The target is DNA-3-methyladenine glycosylase II from Alphaproteobacteria.

Target sequence: MTEFILTESEIRRRLDLLAEDCPHVAAAVKLVGYPAERRGTQGFQTFMQVIVGQQLSVKAAATIRGRVEALVGDPANPDSYDKVTDEQLRGAGLSWQKISYARSLVETVRDGTLDVDALPHMSDDDAIAAITAVKGLGVWSAHMYLMFSLGRPDIWPVGDLAVRVGAGRIVGHAERPTEKEALTIGERWKPHRSAIALLAWHYYSNAPAIGD

Starting nanobody, numbered sequentially along the chain: EVQLVESGGGLVQPGGSLRLSCAASGFSLGGSQTIHWVRRAPGKGEELVARIILYNGVTYYADSVKGRFTISADISKNTAYLQMNSLRVEDTAVYYCARRVAYFFLFFGPRIEDHWGQGTLVTVSS

The two are predicted to dock like this:
Amino acid sequence: MTEFILTESEIRRRLDLLAEDCPHVAAAVKLVGYPAERRGTQGFQTFMQVIVGQQLSVKAAATIRGRVEALVGDPANPDSYDKVTDEQLRGAGLSWQKISYARSLVETVRDGTLDVDALPHMSDDDAIAAITAVKGLGVWSAHMYLMFSLGRPDIWPVGDLAVRVGAGRIVGHAERPTEKEALTIGERWKPHRSAIALLAWHYYSNAPAIGD
Amino acid sequence: EVQLVESGGGLVQPGGSLRLSCAASGFSLGGSQTIHWVRRAPGKGEELVARIILYNGVTYYADSVKGRFTISADISKNTAYLQMNSLRVEDTAVYYCARRVAYFFLFFGPRIEDHWGQGTLVTVSS
Repeated sequence: MTEFILTESEIRRRLDLLAEDCPHVAAAVKLVGYPAERRGTQGFQTFMQVIVGQQLSVKAAATIRGRVEALVGDPANPDSYDKVTDEQLRGAGLSWQKISYARSLVETVRDGTLDVDALPHMSDDDAIAAITAVKGLGVWSAHMYLMFSLGRPDIWPVGDLAVRVGAGRIVGHAERPTEKEALTIGERWKPHRSAIALLAWHYYSNAPAIGD
Repeated sequence: EVQLVESGGGLVQPGGSLRLSCAASGFSLGGSQTIHWVRRAPGKGEELVARIILYNGVTYYADSVKGRFTISADISKNTAYLQMNSLRVEDTAVYYCARRVAYFFLFFGPRIEDHWGQGTLVTVSS
């Protein structure tokens, strides 16, 4: 099971299947259209970019990422970080905590504890466990990698506020769903929850209630 | 830096037409951006009048304006429009152009930024 499933055609097909039995999904697609395919890269560099970009604006993350990648020279290669001091990484804009996470990622990939080439062949649960064992990477990071880098079709990222708000609005939930409420809401959409997560983000970003 | 400037408002008689413009500067219209027209009438709250999703062209109109108003965008002129036909006294309001954009860094979830124009007054009266 190594293929990226969440192509544009698969997203449409899965949402059409859900819309047959779920009027909320049918109405949401009519209101905002289909979400676009999003495809991320795989590998060590992708996880490093996640660590570098955490808790930053899009522009700040891009700036700091560019500085770090220029500093190390070969950002896809974990060994490129050997030639760079913590002070140089701090000068590029990384917090001390992110530097610690970056060094931990390098070690974890080198020693095979996180085997990035094996991730596409793992079950969702095993891949999530492998990613979350890395300091600085949580369940949300694992969900994003599985959805966008691996294209897994049934990821339900309830830790994401925009997913919860979007899903709640799609079903007419009175208030912002908690994570537990969003889990319950999403049960009806198995095994196509990644397509619904994309639709929830699309709905959150584009539906008429501008003040939400 | 990011700026939206509305124009085209004014005084018009019932049944008349106006075309509002929303000129963008500091960014290029397109992609996963959404442009909204919102109005605020005296004694009333804000009402979302129309919205266009630039990625796929999907539009929305409030029931109060369906069939009379048309939202559009011209990417080459970096401008969005609201064509208002068959105007009624009830359409009297300050009209605001608003941009909502979802930014993704890699595949992080969307970061929503809203930007508002200063508004343009539309008065519909005899």

All structures and outcomes here were computed, and none was confirmed by experiment.

## Candidate 1: T34H and F105V

The binder's Thr34, in CDR1, hydrogen-bonded to target Asn206, while its CDR3 residue Phe105 lay against target Gly53, Val58, Ala61 and Arg65. Substituting histidine and valine gave a poorer predicted binder. It could not be placed reliably on the target, so neither substitution could be singled out.

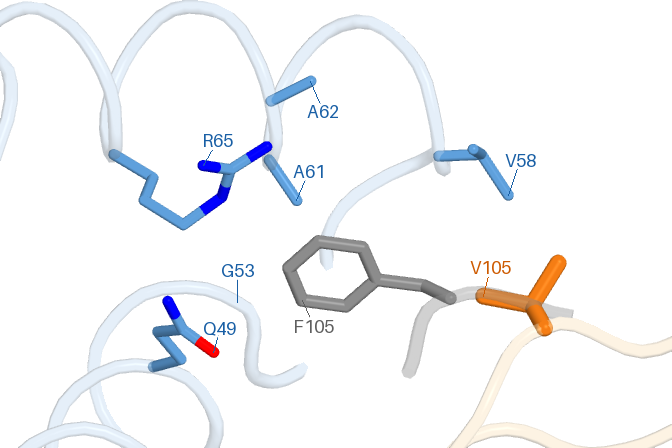
F105V near target Val58, Ala61 and Arg65, with the old side chain gray, the new one orange and target residues blue. Dashes in these pictures mark polar contacts in a single prediction; the text follows the consensus of the predictions, so the two can differ.

## Candidate 2: T34N and F105D

The same two binder residues became asparagine and aspartate. This candidate was predicted to bind far better and became the parent sequence. The pose shifted, and Asn34 hydrogen-bonded to both target Asn206 and the Ser205 backbone, while Asp105 only grazed target Trp140, Met144 and Phe148. The extra hydrogen bond and the repositioning may both have helped, but the substitutions were not tested separately.

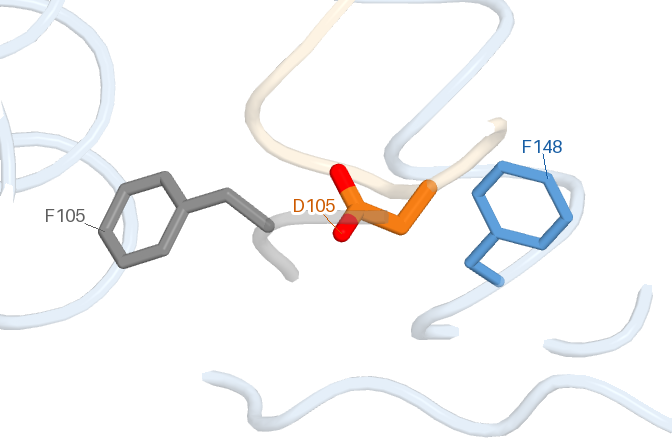
F105D near target Phe148, with the old binder laid onto the new pose.

## Candidate 3: N34S and L106F

Binder Asn34 held those two hydrogen bonds, and Leu106 in CDR3 nestled among target Thr46, Met144, Tyr145 and Phe148. Changing both was predicted to be very harmful. Ser34 scarcely reached target Asn206, whereas Phe106 kept much of the packing. Serine was probably too short, although the bulkier ring may also have contributed.

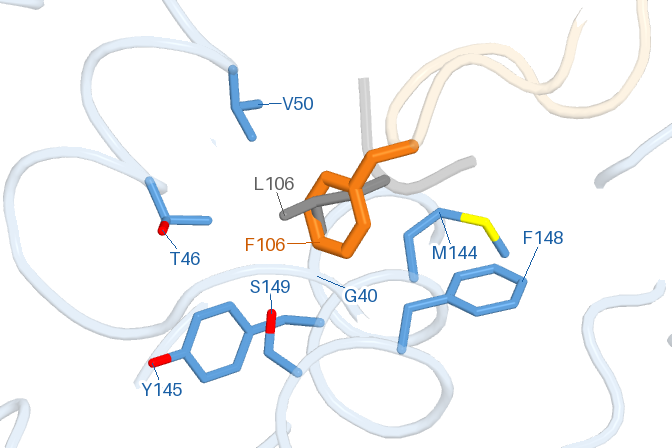
L106F among target Gly40, Thr46, Met144 and Phe148.

## Candidate 4: N56Q

In CDR2, Asn56 hydrogen-bonded to the backbone of target Val32 and Tyr34. With glutamine there, the nanobody was expected to be a much weaker binder. Gln56 rested on target Gly33 and Tyr34 but kept only the Tyr34 bond, suggesting that one extra methylene put the amide out of register.

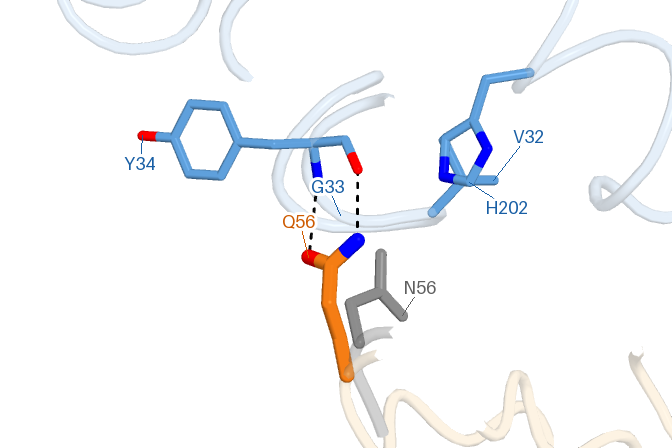
N56Q beside target Val32, Gly33 and Tyr34.

## Candidate 5: D105L and G109I

Both CDR3 residues made only marginal contact, Asp105 around target Phe148 and Gly109 with target Trp140 and Asp160. The doubly hydrophobic candidate was a far poorer predicted binder. No dependable pose emerged, leaving no contacts to explain the loss.

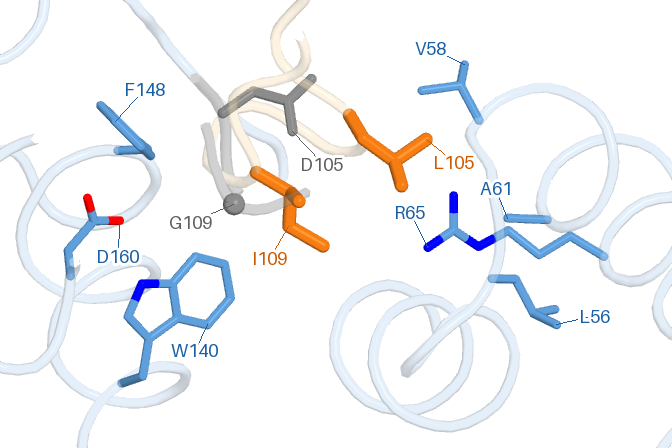
D105L and G109I laid onto the earlier design's pose, near target Arg65, Trp140, Phe148 and Asp160.

## Candidate 6: F107A

Phe107 in CDR3 leaned on target Gln49, Val50 and Arg65. Trimming it to alanine was predicted to be helpful, and the substitution was carried forward. Ala107 sat against target Val50 and Gly53, and binder Asp105 gained a salt bridge to target Arg65. Removing the ring plausibly let the charges meet.

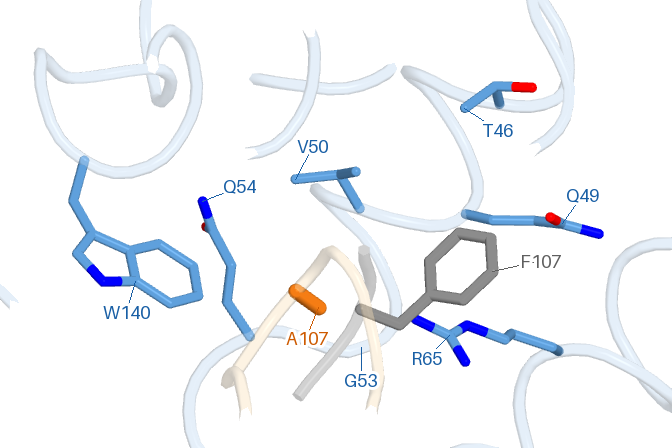
F107A near target Gln49, Val50, Gly53 and Arg65.

## Candidate 7: D105V

Valine replaced binder Asp105, now the partner of target Arg65. Predicted binding was far worse. Val105 touched target Val58 instead, and neighboring binder residues gained packing, but these nonpolar contacts apparently could not make up for the charge pair.

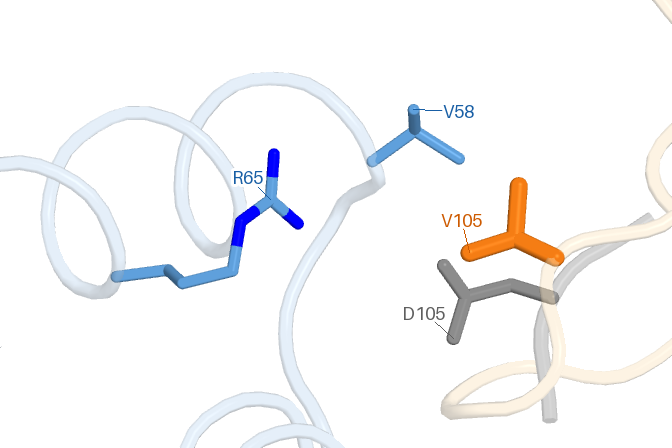
D105V with target Val58 and Arg65.

## Candidate 8: Y55N

Tyr55 in CDR2 hydrogen-bonded to target Glu8 and covered Ala36. Asparagine was predicted to be harmless but no improvement, so the parent sequence stayed. Asn55 merely brushed target Ala36 and His202, which suggested that the Glu8 bond contributed little.

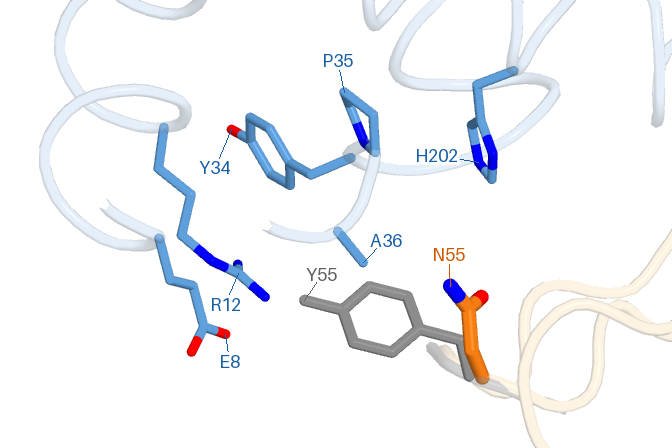
Y55N near target Glu8, Ala36 and His202.

## Candidate 9: N56Y

Binder Asn56, bonded to the backbone of target Val32, became tyrosine. The result was expected to be a much weaker binder. Its placement was uncertain, but as with glutamine, a larger side chain probably fitted poorly against this stretch of backbone.

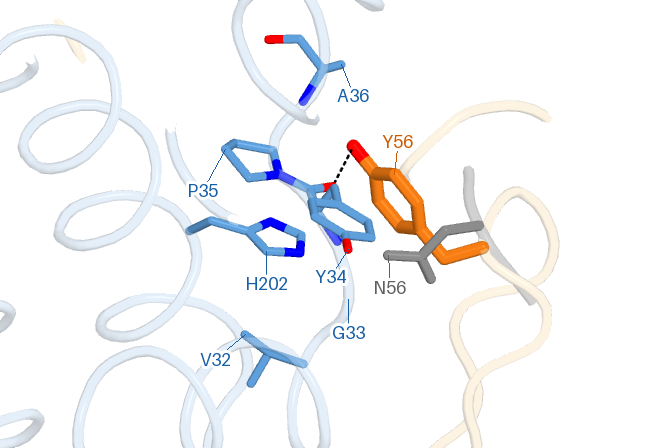
N56Y with target Val32, Gly33, Tyr34 and His202.

## Candidate 10: R51L and N56V

In CDR2, Arg51 hydrogen-bonded to the target backbone at Leu31 and Asn206, as Asn56 did at Val32. Making both aliphatic was predicted to be very harmful. Leu51 and Val56 hardly met the target, and packing on target Pro208 disappeared. Neither new side chain can hydrogen-bond, a likely cause, though their shares could not be separated.

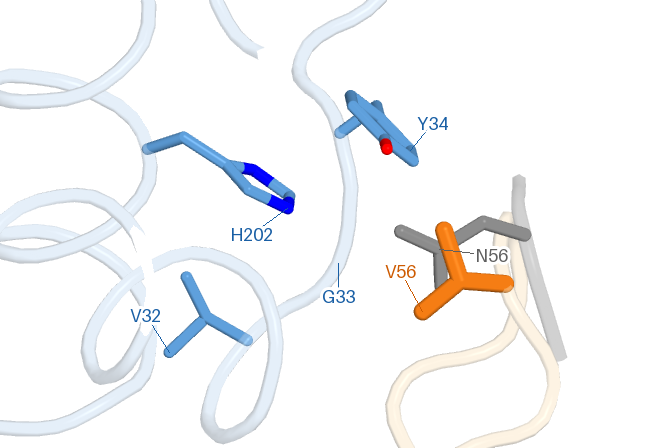
N56V beside target Val32, Gly33 and Tyr34.

## Candidate 11: S32Q

Ser32 in CDR1 only just reached target Arg38. Glutamine gave a better predicted binder and entered the parent sequence. Gln32 lay along that arginine and hydrogen-bonded to it, presumably because the longer side chain spanned the gap.

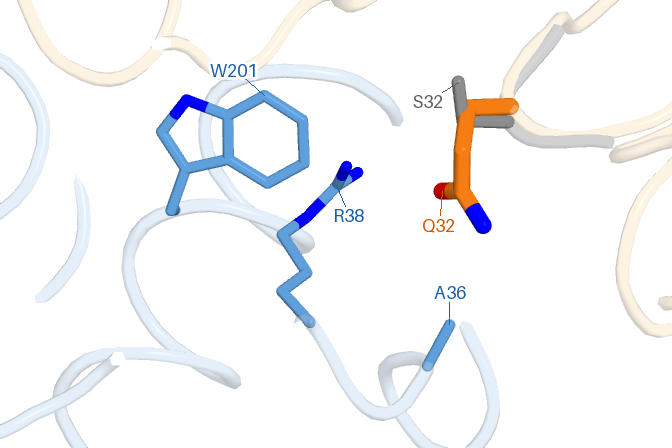
S32Q near target Ala36, Arg38 and Trp201.

## Candidate 12: Y103V

Tyr103 in CDR3 rested on target Val58. With valine in its place, the candidate was predicted to bind worse. Val103 kept that contact, but binder Gln32 lost its hydrogen bond to target Arg38. The ring may have supported the surrounding loops, though the contacts did not settle this.

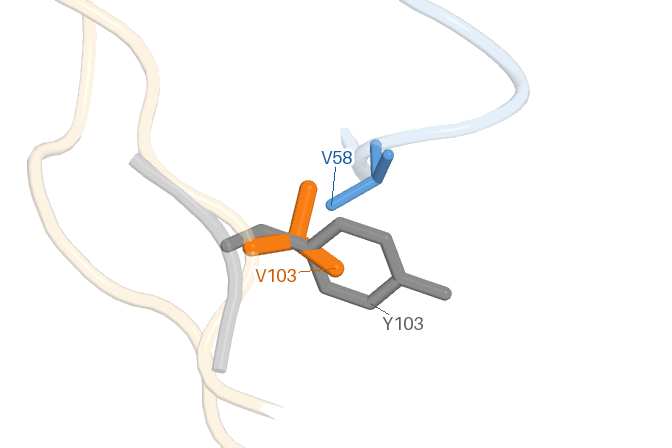
Y103V beside target Val58.

## Candidate 13: Y55F and P110L

Binder Tyr55 bonded to target Glu8 and lay over Pro35 and Ala36, while Pro110 in CDR3 touched target Trp201. Together the substitutions were expected to make a stronger binder, and both were kept. Phe55 retained the packing without the Glu8 bond, and Leu110 reached target Ala162, Trp201 and Tyr204. That broader hydrophobic contact is a plausible explanation, but P110L was never tested alone. The gain came despite binder Gln32 losing its hydrogen bond.

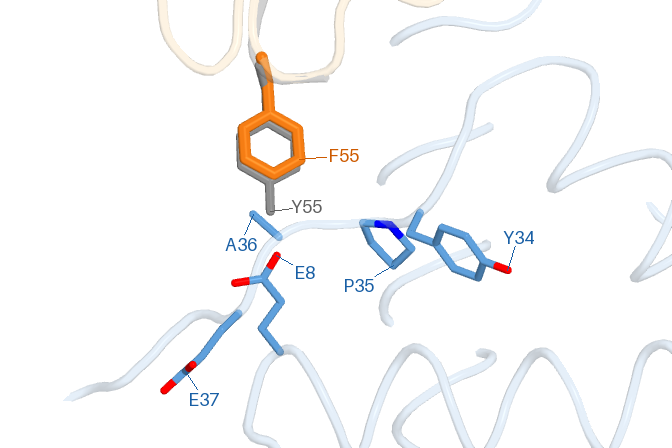
Y55F near target Glu8, Pro35 and Ala36.

## Candidate 14: A102T and G109I

In CDR3, Ala102 skimmed target Ser205 and Gly109 skimmed target Trp140. Predicted binding was essentially unchanged, and neither substitution was retained. Thr102 hydrogen-bonded to target Ser205 and Ile109 stayed peripheral, but binder Asp105 lost its salt bridge, perhaps cancelling any gain. Tolerance of G109I here pointed toward D105L as the likelier problem in candidate 5.

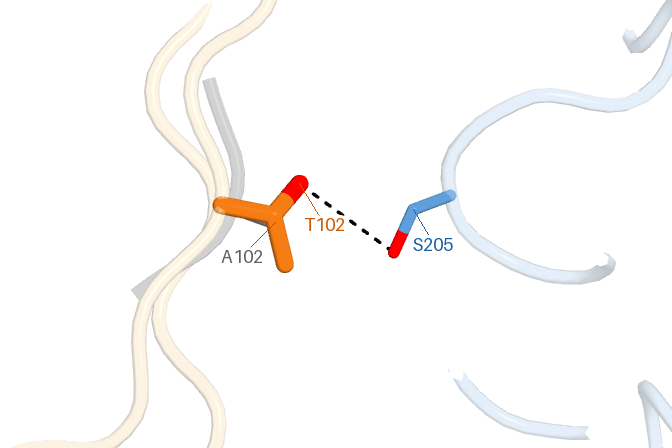
A102T beside target Ser205.

## Candidate 15: L106P and A107F

Binder Leu106 contacted target Met144 and Phe148, and binder Ala107 contacted target Val50 and Gly53. This pair of substitutions produced a far poorer predicted binder. Pro106 made little contact, while Phe107 again pressed on target Arg65 and the salt bridge vanished. That fitted the idea that the ring obstructs the charge pair, though proline may also have distorted the loop.

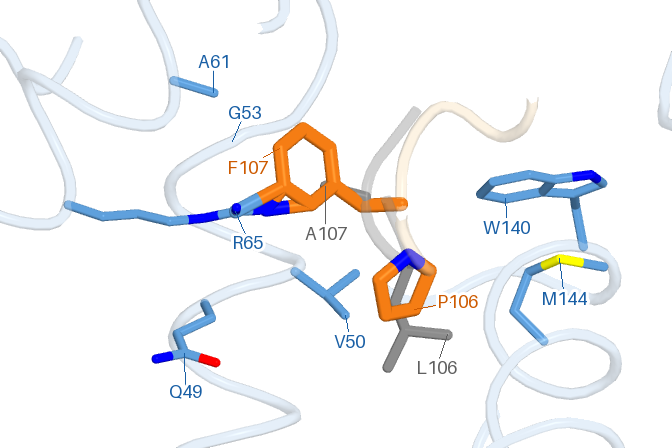
A107F and L106P near target Val50, Gly53, Arg65 and Met144.

## Candidate 16: R100G and F108R

In CDR3, Arg100 lightly touched target Tyr204 and Ser205, and Phe108 sat on target Val58 and Ala61. Substituting both was predicted to be very harmful. Gly100 made no lasting contact, and although Arg108 bonded to the backbone of target Gly53 and Leu56, the salt bridge was lost again. A looser loop or a positive charge near target Arg65 could have been responsible.

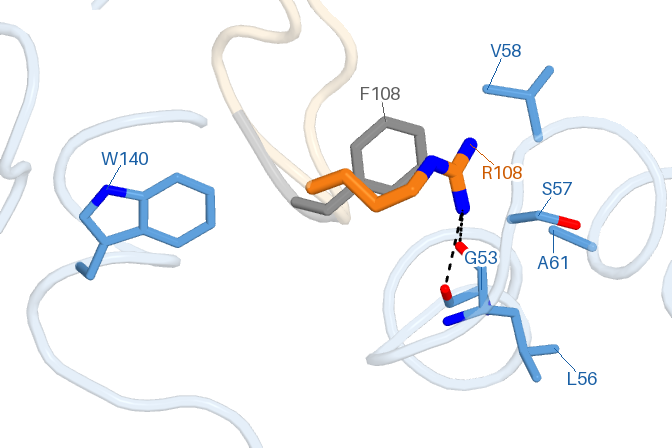
F108R among target Gly53, Leu56, Val58 and Ala61.

## What the predictions favor

The best design was candidate 13, carrying S32Q, T34N, Y55F, F105D, F107A and P110L. It had a confidently modelled interface and was predicted to bind far better than the start.

Final sequence: EVQLVESGGGLVQPGGSLRLSCAASGFSLGGQQNIHWVRRAPGKGEELVARIILFNGVTYYADSVKGRFTISADISKNTAYLQMNSLRVEDTAVYYCARRVAYFDLAFGLRIEDHWGQGTLVTVSS

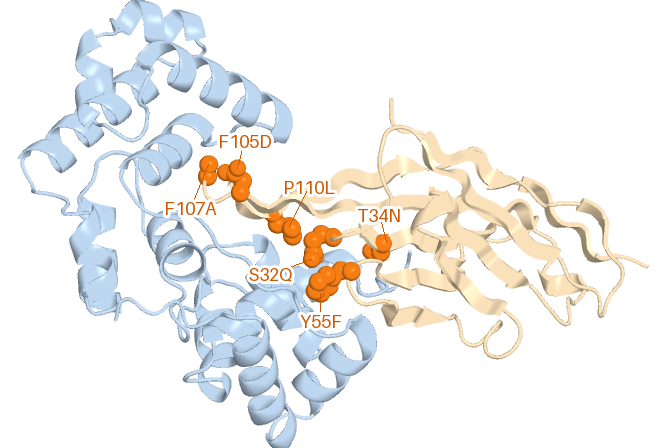
The final complex, with the target pale blue, the binder pale orange and side chains that differ from the start as orange spheres.

The predictions favor precisely sized polar groups facing the target's backbone: binder Asn34 at target Ser205, binder Arg51 at target Leu31 and Asn206, and binder Asn56 at target Val32. The evidence was cleanest for Asn56. Glutamine was preferred to serine at binder position 32, although its hydrogen bond did not persist, and position 55 was tolerant.

In CDR3, they favor Asp105 paired with target Arg65 and a small residue at 107 to leave it room. Hydrophobic binder residues surround this pair: Phe104 and Leu106 on target Met144 and Phe148, Tyr103 and Phe108 on target Val58, and Leu110 on target Trp201 and Tyr204. Of these, only Tyr103 was tested alone.

They disfavor enlarging binder Asn56, making the backbone-bonding residues or Asp105 aliphatic, shrinking Tyr103 to valine, and restoring a ring at 107. No candidate that gave up the salt bridge improved predicted binding, whatever contacts it gained.